Substitutions in a nanobody against an Immunity 26/phosphotriesterase HocA family protein

The surface covered by this nanobody (VHH) is mostly strands and loops, with charged side chains set among aromatic and small nonpolar ones. It belongs to an Immunity 26/phosphotriesterase HocA family protein from Aliiroseovarius crassostreae. All structures here, and all calls on whether binding rises, falls or holds, are computed rather than measured.

Target sequence: MAKLRAKPGEVYEIPLSGGSFGYVKCLPYGEYAFLNYQSAQKLENVEVLKSAETLFRIWVMNYAFNKNSSWKRIGVLELNEDEKRGSDFFKQDQLSGRLTIYREAQDNPAGYEERPATLEECRGLERAAVWNPEHVEDRLSDYFSGIENKWVKSLALK

Starting binder sequence: QVQLQESGGGLVQPGGSLRLSCAASGFTLDNFPMRWYRQAPGEEREFVAFISRNSDRINYADSVKGRFTISRDNGKNTLYLQMNSLKPEDTAVYFCVATNFLPEDSWGQGTQVTVSS

In silico complex, binder last:
């Protein structure tokens, strides 16, 4: 069956609570870069997003990009070299607290890299998790409102 | 509740074939990278095969390349490992593994594959 999967470089517009819009650039390895750009109205041209900084890079459930989703493709942007590589994500065992860093890596024979890591190495990294798109909408809305997001807090290093 | 359940193991002669299945419940397979591992008695777990969340990247351990094929059927929420040209050194318990948030990795219980005359 054909699944409409967002392609690297594609940009999606995300309706946020309150009627504004956020934006995401699709990356390789099933990652998505959420952009530091909020608009009151739908954009007619993605070129304004070229200079937007990335807020966070995460995995999102594939249904966020189905044709019936409220997230709509609006264009394509080029990827830089950093965006072509997989991100480091941390994992933390719930019982032992043991930390590892995971990264999808096409050049590794196994297709990924995983190694023990320290707390300091994990600071600033996203937890290895696949986000619910509705929770991502909350995260973006909270960020643009200057509010701490409860999903980010729940996934933080412990 | 996330669960992975392997099946399809058994006893087979050298040169034979088996197809392992890994049924997932409580989550959708196509959202996660999936792996097969195996463990022979007295040995550490060994990587066998990897498939990316979108099935567009697939990698194998050198020892199984050309003989084993990983695939998934998202409609059945099931991961597969087709094992051809089996050798005695393929004898092991085979595990499917998902990288997800709960727990850090989700592992199945394993299915025994025995390759013997």
């Amino acid at each position: 069956m054909a699944k409409l999967r967002a392609k690297p470089g594609e940009v999606y517009e995300i309706p946020l609570s309150g009627g504004s819009f956020g934006y995401v650039k699709c990356l390789p390895y099933g990652e998505y870069a959420f952009l530091n750009y909020q608009s009151a109205q739908k954009l007619e041209n993605v070129e304004v997003l070229k200079s937007a900084e990335t807020l966070f890079r995460i995995w999102v459930m594939n249904y966020a990009f189905n044709k019936n989703s409220s997230w709509k493709r609006i264009g394509v942007l080029e990827l830089n070299e950093d965006e072509k590589r997989g991100s480091d994500f941390f994992k933390q065992d719930q019982l032992s607290g043991r930390l590892t860093i995971y990264r999808e890596a096409q050049d590794n024979p196994a297709g990924y890299e995983e190694r023990p890591a320290t707390l300091e190495e994990c600071r600033g990294l996203e937890r290895a998790a696949v986000w619910n798109p509705e929770h991502v909408e909350d995260r973006l809305s909270d960020y643009f409102s200057g509010i701490e997001n409860k999903w980010v807090k729940s996934l933080a290093l412990k | 509740q996330v669960q992975l359940q392997e099946s399809g193991g058994g006893l087979v002669q050298p040169g034979g074939s088996l197809r392992l299945s890994c049924a997932a419940s409580g989550f959708t397979l196509d959202n996660f990278p999936m792996r097969w591992y195996r463990q022979a008695p007295g040995e550490e777990r060994e990587f066998v095969a990897f498939i990316s969340r979108n099935s567009d990247r697939i990698n194998y351990a050198d020892s199984v390349k050309g003989r084993f094929t990983i695939s998934r059927d998202n409609g059945k929420n099931t991961l597969y490992l087709q094992m051809n040209s089996l050798k005695p050194e393929d004898t092991a318990v085979y595990f499917c593994v998902a990288t997800n948030f709960l727990p850090e990795d989700s592992w199945g219980q394993g299915t025994q594959v025995t390759v013997s005359s």

Residues are numbered sequentially along each chain, with no antibody numbering scheme. Substitutions are always in the binder. Each variant is made from and compared with the parent sequence, the best design up to that point.

Introducing p.Ser52Asn and p.Asp105His into the binder greatly decreases its predicted affinity. In the parent, Ser52 in CDR2 has no lasting contact, while Asp105 in CDR3 forms a salt bridge with target Lys91. Histidine lacks the negative charge for that pairing, a plausible cost, but the variant cannot be placed reliably and neither substitution is isolated.

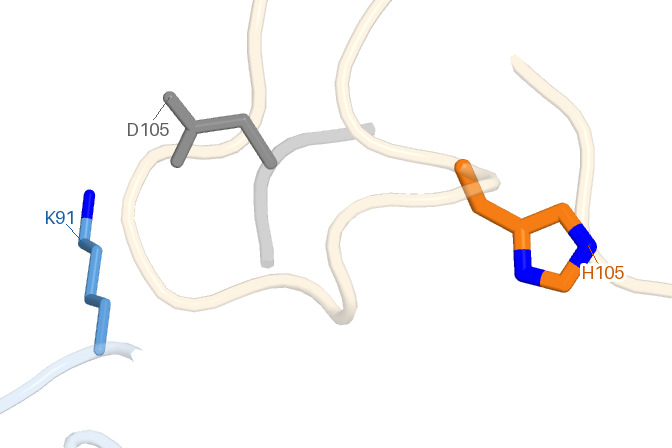
Close-up of p.Asp105His near target Lys91, with the variant laid onto the parent's pose, the old side chain gray, the new one orange and target residues blue. These views use one predicted model apiece and draw its polar contacts as dashes; the text goes by what most predictions agree on, which may be fewer bonds.

Predicted affinity following p.Asn54Ser, p.Thr99Tyr and p.Glu104Gln decreases relative to the parent sequence. Binder Asn54 in CDR2 rests against target Arg5. In CDR3, Thr99 grazes target Lys91 and Tyr102, and Glu104 lies near the like charge of target Asp93. Glutamine should ease that repulsion and tyrosine might crowd the interface, but no dependable pose is available to check either idea.

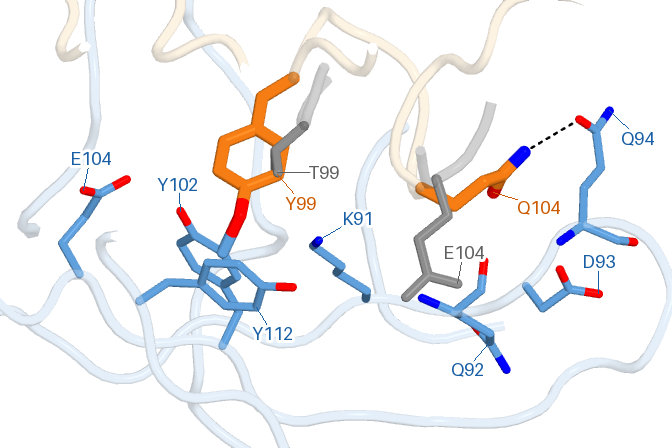
Close-up of p.Thr99Tyr and p.Glu104Gln with target Lys91, Asp93 and Tyr102.

In the presence of p.Arg53His and p.Asn59Lys, both in CDR2, modelled binding appears sharply diminished. The parent's Arg53 hydrogen-bonds to target Asn62 and the backbone of Gly30 and Val60, and its Asn59 to the backbone of target Pro109. Histidine has less reach than arginine, and lysine is longer than asparagine and charged. Either could disturb these bonds, though the variant's placement is uncertain.

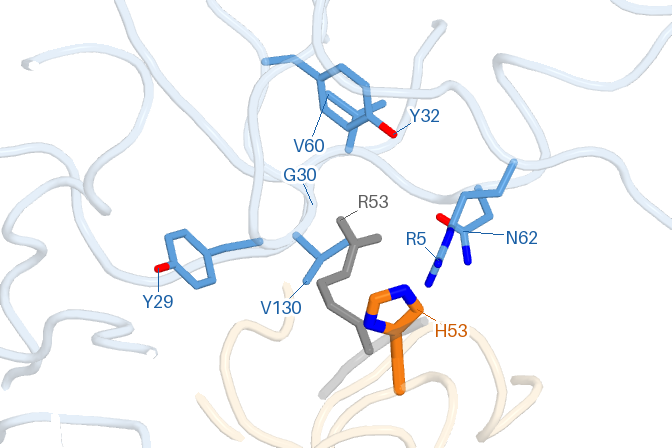
Close-up of p.Arg53His with target Gly30, Val60 and Asn62.

Under p.Pro33Met, predicted binding is worse. Binder Pro33 in CDR1 only brushes target Tyr102 and Glu104. There may be too little room for a long methionine, but the variant yields no trustworthy pose to show this.

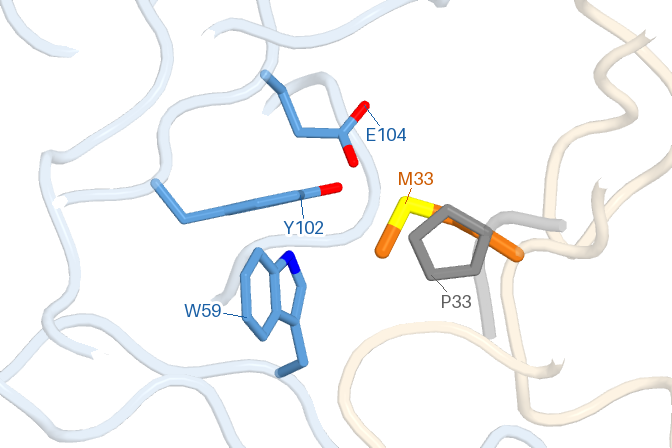
Close-up of p.Pro33Met with target Trp59, Tyr102 and Glu104.

Together, p.Asp30Arg, p.Asn100Asp and p.Phe101Gln likely make the nanobody a much looser binder, by prediction. In the parent, the backbone of CDR1 Asp30 bonds to target Asn62, while in CDR3 Asn100 skims target Ala128 and Phe101 leans on Ala129. The variant reverses a charge, adds another and removes a ring. Without a settled pose, their effects cannot be separated.

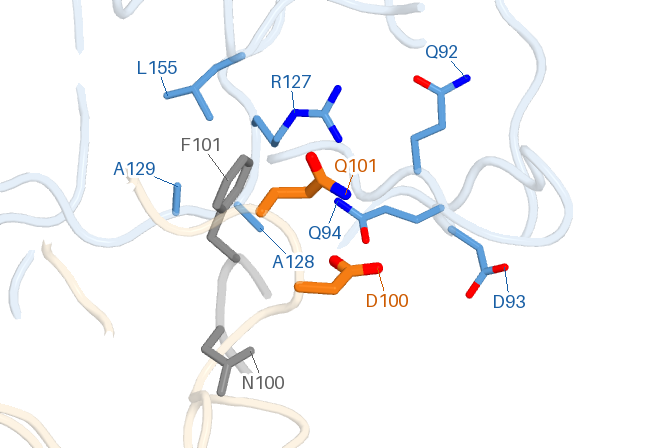
Close-up of p.Phe101Gln and p.Asn100Asp with target Arg127, Ala128 and Ala129.

The variant with p.Leu102Phe and p.Glu104Asp, both in CDR3, has increased predicted affinity. Neither leucine nor phenylalanine at binder position 102 holds a persistent contact in these models, and the shorter Asp104 remains near target Asp93. The contacts do not explain the gain. Both substitutions enter the parent sequence.

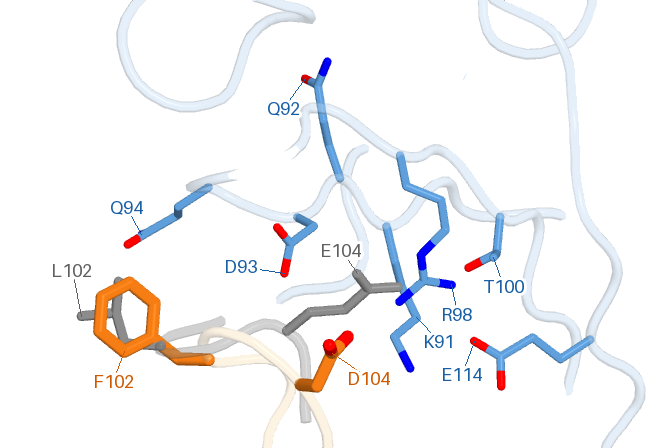
Close-up of p.Glu104Asp and p.Leu102Phe with target Lys91, Asp93 and Gln94.

Introducing p.Asn54Asp and p.Thr99Ser leaves predicted affinity about unchanged. Binder position 54 trades a hydrogen bond with target Asn62 for a salt bridge and close contact with Arg5. Ser99, lacking threonine's methyl group, has only a glancing contact with target Tyr102, on which Thr99 rests. Gains and losses may cancel, and the parent is kept.

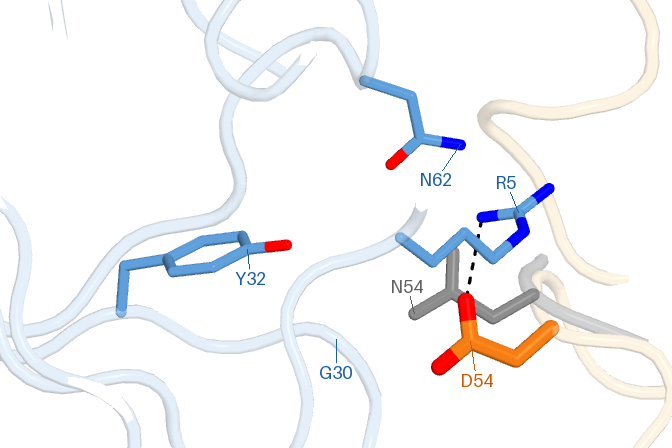
Close-up of p.Asn54Asp with target Arg5 and Asn62.

Predicted affinity following p.Phe101Val increases greatly. In the current parent, the CDR3 phenylalanine lies against target Trp59, Tyr102 and Ala128. Valine makes no lasting contact, while binder Asn59 gains one with target Gly111. Removing the ring may let the rest of the loop seat better, an inference the lost contacts alone would not suggest. Val101 is carried forward.

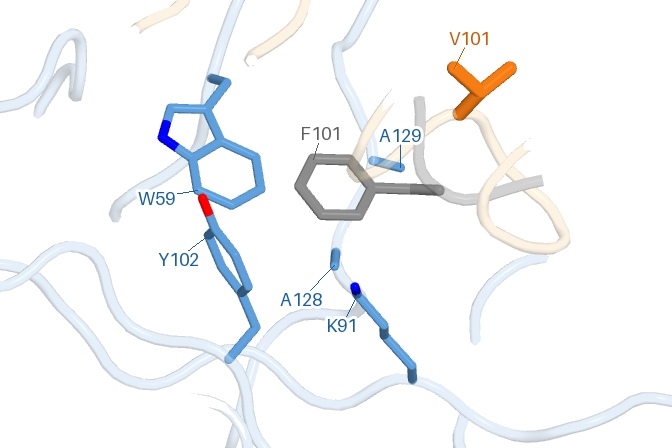
Close-up of p.Phe101Val with target Trp59, Tyr102 and Ala128.

In the presence of p.Phe102Glu, modelled binding appears strongly diminished. With Val101 beside it, the parent's Phe102 now sits against target Arg127 and Leu155. Glutamate keeps only a faint contact with Leu155, and binder Asn100 loses its contact with target Tyr102. Although an acid might be expected to pair with arginine, this patch seems to prefer a broad nonpolar face.

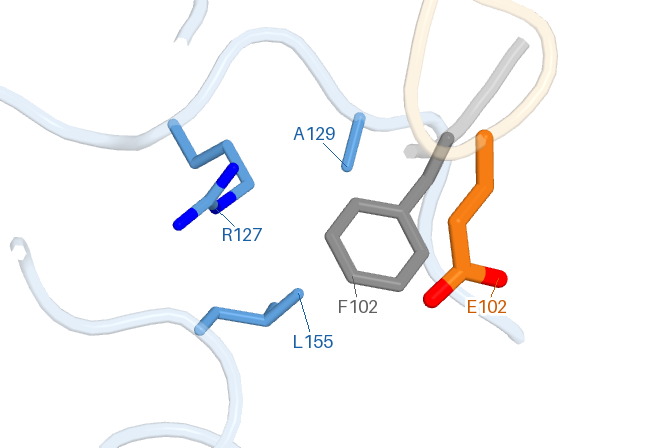
Close-up of p.Phe102Glu with target Arg127, Ala129 and Leu155.

Under p.Arg53Gln, predicted binding is worse. Binder Arg53 lies along target Trp59 and bonds to the backbone of Gly30 and Val60, whereas glutamine bonds to the backbone of Tyr29 instead. Binder Arg35 also loses target Tyr112 and Glu114 as bonding partners, while new contacts form at target Pro109 and Ala110. Arginine's length and multiple hydrogen-bond donors probably help hold the binder in register.

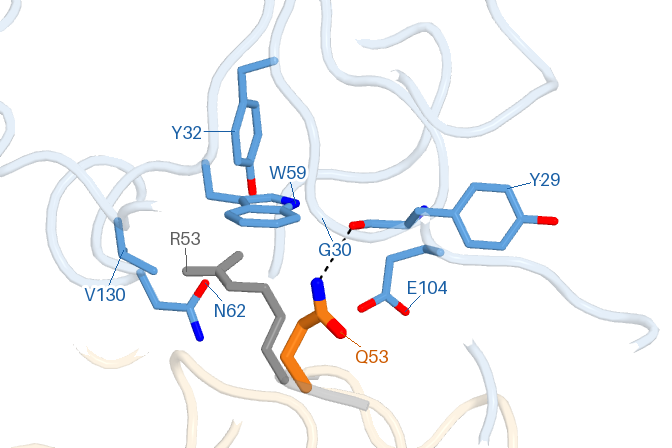
Close-up of p.Arg53Gln with target Tyr29, Gly30 and Trp59.

Combining p.Phe32Tyr, p.Pro33Ala and p.Val101Leu likely gives a tighter binder, as modelled. Local contacts hardly change: binder Tyr32 still meets target Val130, Ala33 still brushes target Tyr102 and Glu104, and Leu101 has no stable partner. Elsewhere, binder Asp30 gains a salt bridge with target Lys3 and Arg57 settles against target Glu104, while Asn54 loses its bond to target Asn62. CDR1 may have shifted favorably, but no single substitution can be credited. All three join the parent sequence.

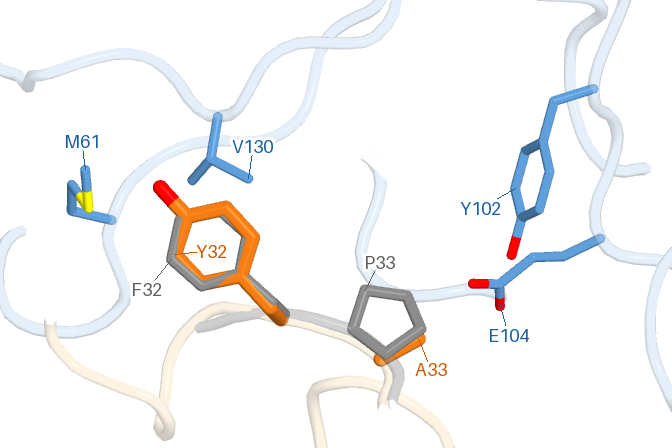
Close-up of p.Phe32Tyr and p.Pro33Ala with target Tyr102, Glu104 and Val130.

The variant p.Asn100Asp has greatly decreased predicted affinity. The parent's Asn100 now nestles against target Trp59, Tyr102 and Ala128, the patch once occupied by Phe101, and hydrogen-bonds to Lys91. Aspartate loses Ala128 and the Lys91 bond and brings a negative charge near target Glu104. Binder Arg35 again loses its bonds to target Tyr112 and Glu114. Since the two side chains are nearly the same size, charge is the likely problem.

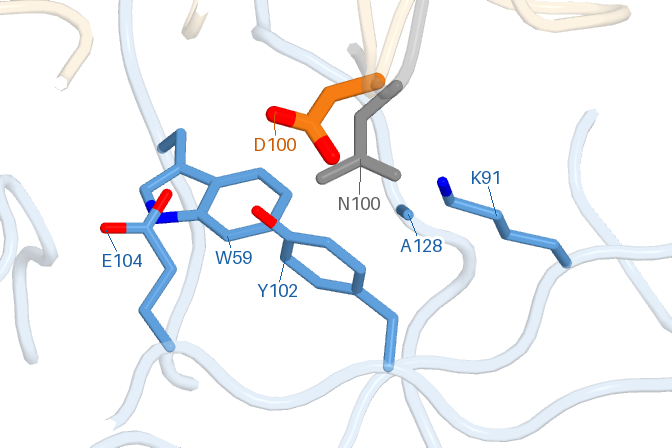
Close-up of p.Asn100Asp with target Trp59, Lys91, Tyr102, Glu104 and Ala128.

Introducing p.Asn54Asp, p.Arg57Gly and p.Asp105Gly greatly decreases predicted affinity. Binder position 54 moves from hydrogen bonding with target Arg5 to contacts with Leu4 and Tyr29. Glycine at CDR2 position 57 gives up a salt bridge with target Glu104, contact with Tyr29 and a bond to the Gly111 backbone, and merely grazes Gln106. Gly105 cannot pair with target Lys91. Asp54 was tolerated in an earlier combination, so the glycines are the stronger suspects.

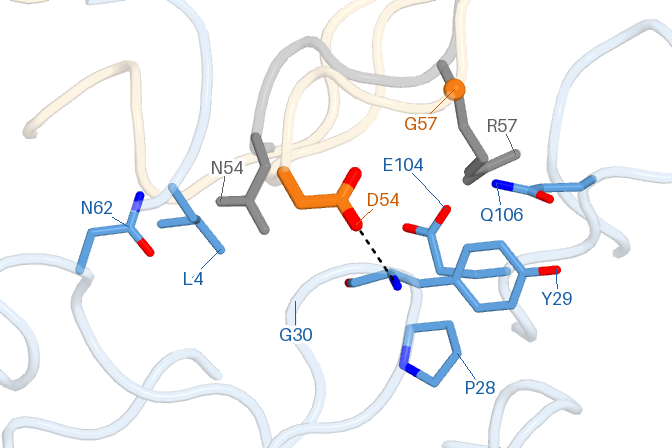
Close-up of p.Asn54Asp and p.Arg57Gly with target Leu4, Tyr29, Glu104 and Gln106.

Predicted affinity following p.Tyr32Glu and p.Asn100Ala decreases steeply. Binder Glu32 scarcely reaches target Val130, a nonpolar partner better suited to a ring. Ala100 keeps target Trp59 but loses Tyr102, Ala128 and the hydrogen bond to Lys91. The salt bridge from binder Asp30 to target Lys3 also disappears. Both substitutions remove contact, and either may account for the drop.

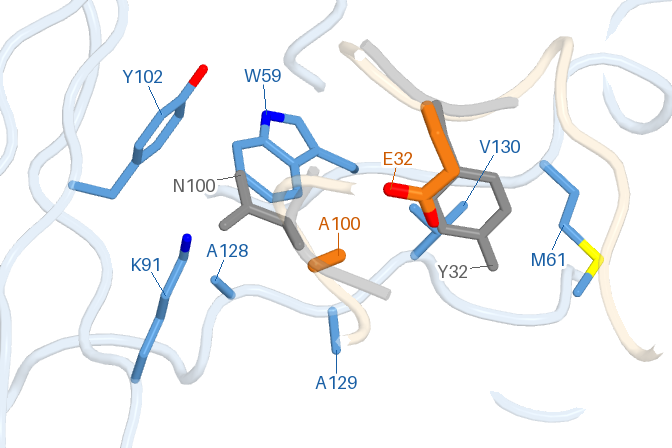
Close-up of p.Asn100Ala and p.Tyr32Glu with target Trp59, Lys91, Tyr102 and Val130.

In the presence of p.Arg35Lys and p.Asn100Phe, modelled binding appears much diminished. At the end of CDR1, Lys35 still touches target Tyr112 and remains near the like charge of Lys91, but lacks arginine's hydrogen bond to Tyr112 and salt bridge with Glu114. Binder Phe100 covers target Trp59, Tyr102 and Ala128 but cannot bond to Lys91. Preserving charge and packing seems insufficient when these polar links go, though the two changes are not separated.

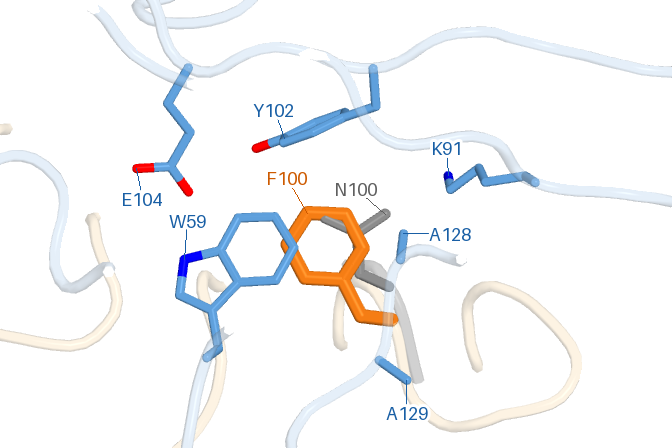
Close-up of p.Asn100Phe with target Trp59, Lys91, Tyr102 and Ala128.

Under p.Asp104Leu, predicted binding is far worse. Leucine removes the apparent repulsion with target Asp93 and lies against that residue. However, binder Arg35 loses its bonds to target Tyr112 and Glu114 and bonds to Tyr102 instead. A short polar side chain may suit this charged edge better, or may help position CDR3 and Arg35.

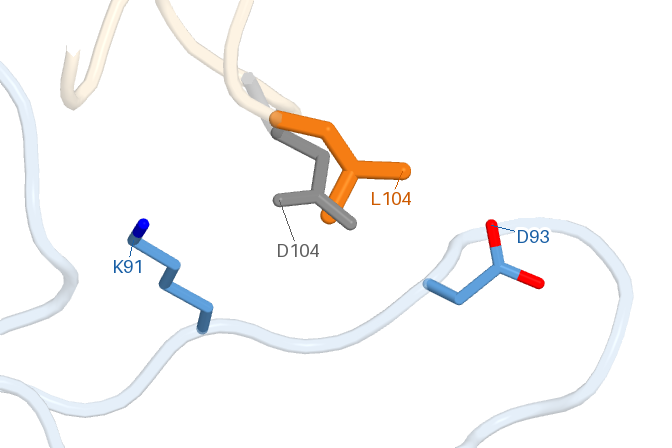
Close-up of p.Asp104Leu with target Lys91 and Asp93.

By prediction, p.Asn31Val likely makes the nanobody a much looser binder. Asn31 in CDR1 rests on target Met61 and hydrogen-bonds to the Asn62 backbone. Valine touches Met61, Asn62 and Val130 but cannot make that bond. Binder Arg53 also loses its bond to the target Gly30 backbone, and Arg35 its salt bridge with target Glu114. The added nonpolar contact apparently does not replace a directional anchor.

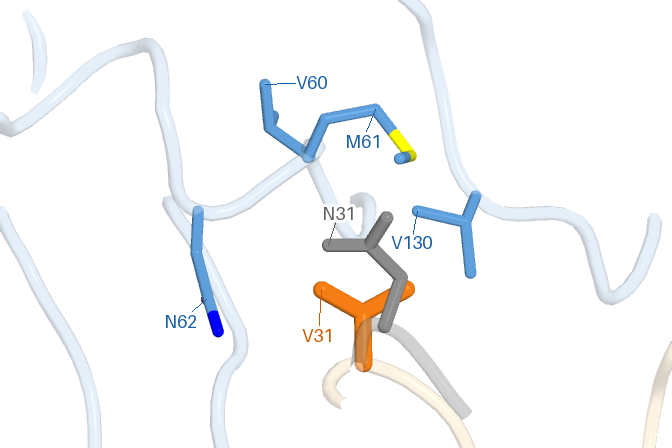
Close-up of p.Asn31Val with target Met61, Asn62 and Val130.

The variant with p.Asn54Gly, p.Asn100Asp and p.Phe102Leu has greatly decreased predicted affinity. Binder Gly54 abandons target Arg5 and only skims Asn62. Asp100 again sits near target Glu104, and loses Tyr102, Ala128 and the Lys91 bond. Leu102 keeps target Arg127 but exchanges Leu155 for Ala129. Because p.Asn100Asp alone gives a large predicted loss, the cost of the other two remains unclear.

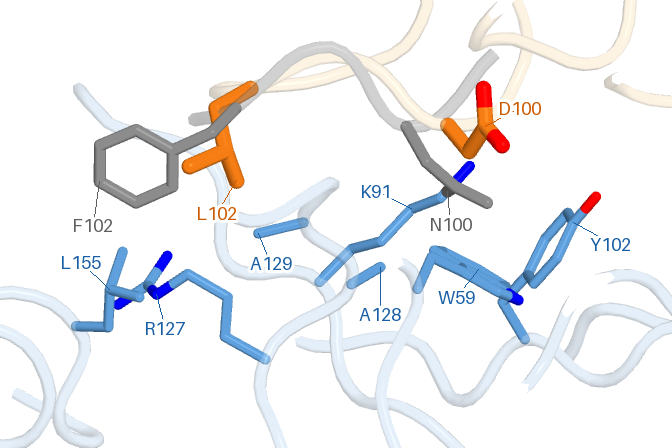
Close-up of p.Asn100Asp and p.Phe102Leu with target Trp59, Tyr102, Arg127, Ala129 and Leu155.

The best design overall carries p.Phe32Tyr, p.Pro33Ala, p.Phe101Leu, p.Leu102Phe and p.Glu104Asp relative to the start. It is predicted to bind far better than the starting nanobody, and its interface is modelled with confidence.

Final binder sequence: QVQLQESGGGLVQPGGSLRLSCAASGFTLDNYAMRWYRQAPGEEREFVAFISRNSDRINYADSVKGRFTISRDNGKNTLYLQMNSLKPEDTAVYFCVATNLFPDDSWGQGTQVTVSS

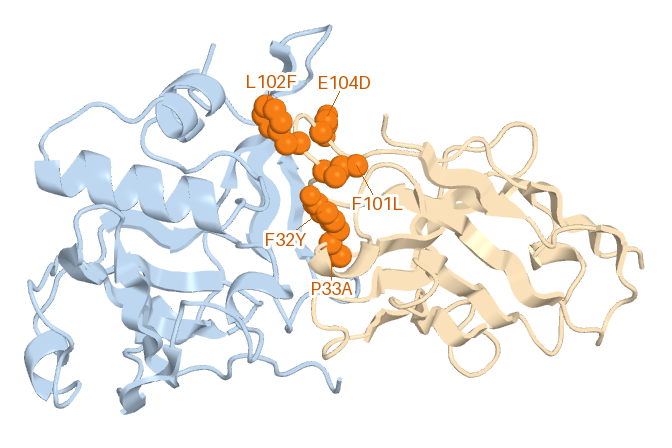
The whole final complex, with the target pale blue, the binder pale orange and side chains that differ from the start as orange spheres.

Against this target, the predictions favor polar anchors supported by aromatic packing. Single substitutions support binder Asn31 and Arg53, which bond to the target backbone around Gly30, Val60 and Asn62. They also support a neutral amide at binder position 100, between target Trp59, Tyr102 and Lys91, a phenylalanine at 102 against target Arg127 and Leu155, and aspartate over leucine at 104. Position 101 does better with valine than phenylalanine, and leucine is accommodated there.

Other preferences rest on modelled contacts and combined substitutions. These favor binder Arg35 facing target Tyr112 and Glu114, Arg57 facing target Glu104, Asp105 facing target Lys91, a ring at 32 against target Val130, and a compact residue at 33. Binder Asn54 and Asn59 hold target Arg5 and Pro109, while Tyr37, Phe47 and Phe50 gather around target Tyr112.

The predictions disfavor acids at binder positions 100 and 102, methionine at 33, glutamine at 53, and nonpolar replacements for Asn31 or Asp104. Several of these changes also break the bonds made by binder Arg35, so a favored substitution suits its own site while leaving the rest of the network in place.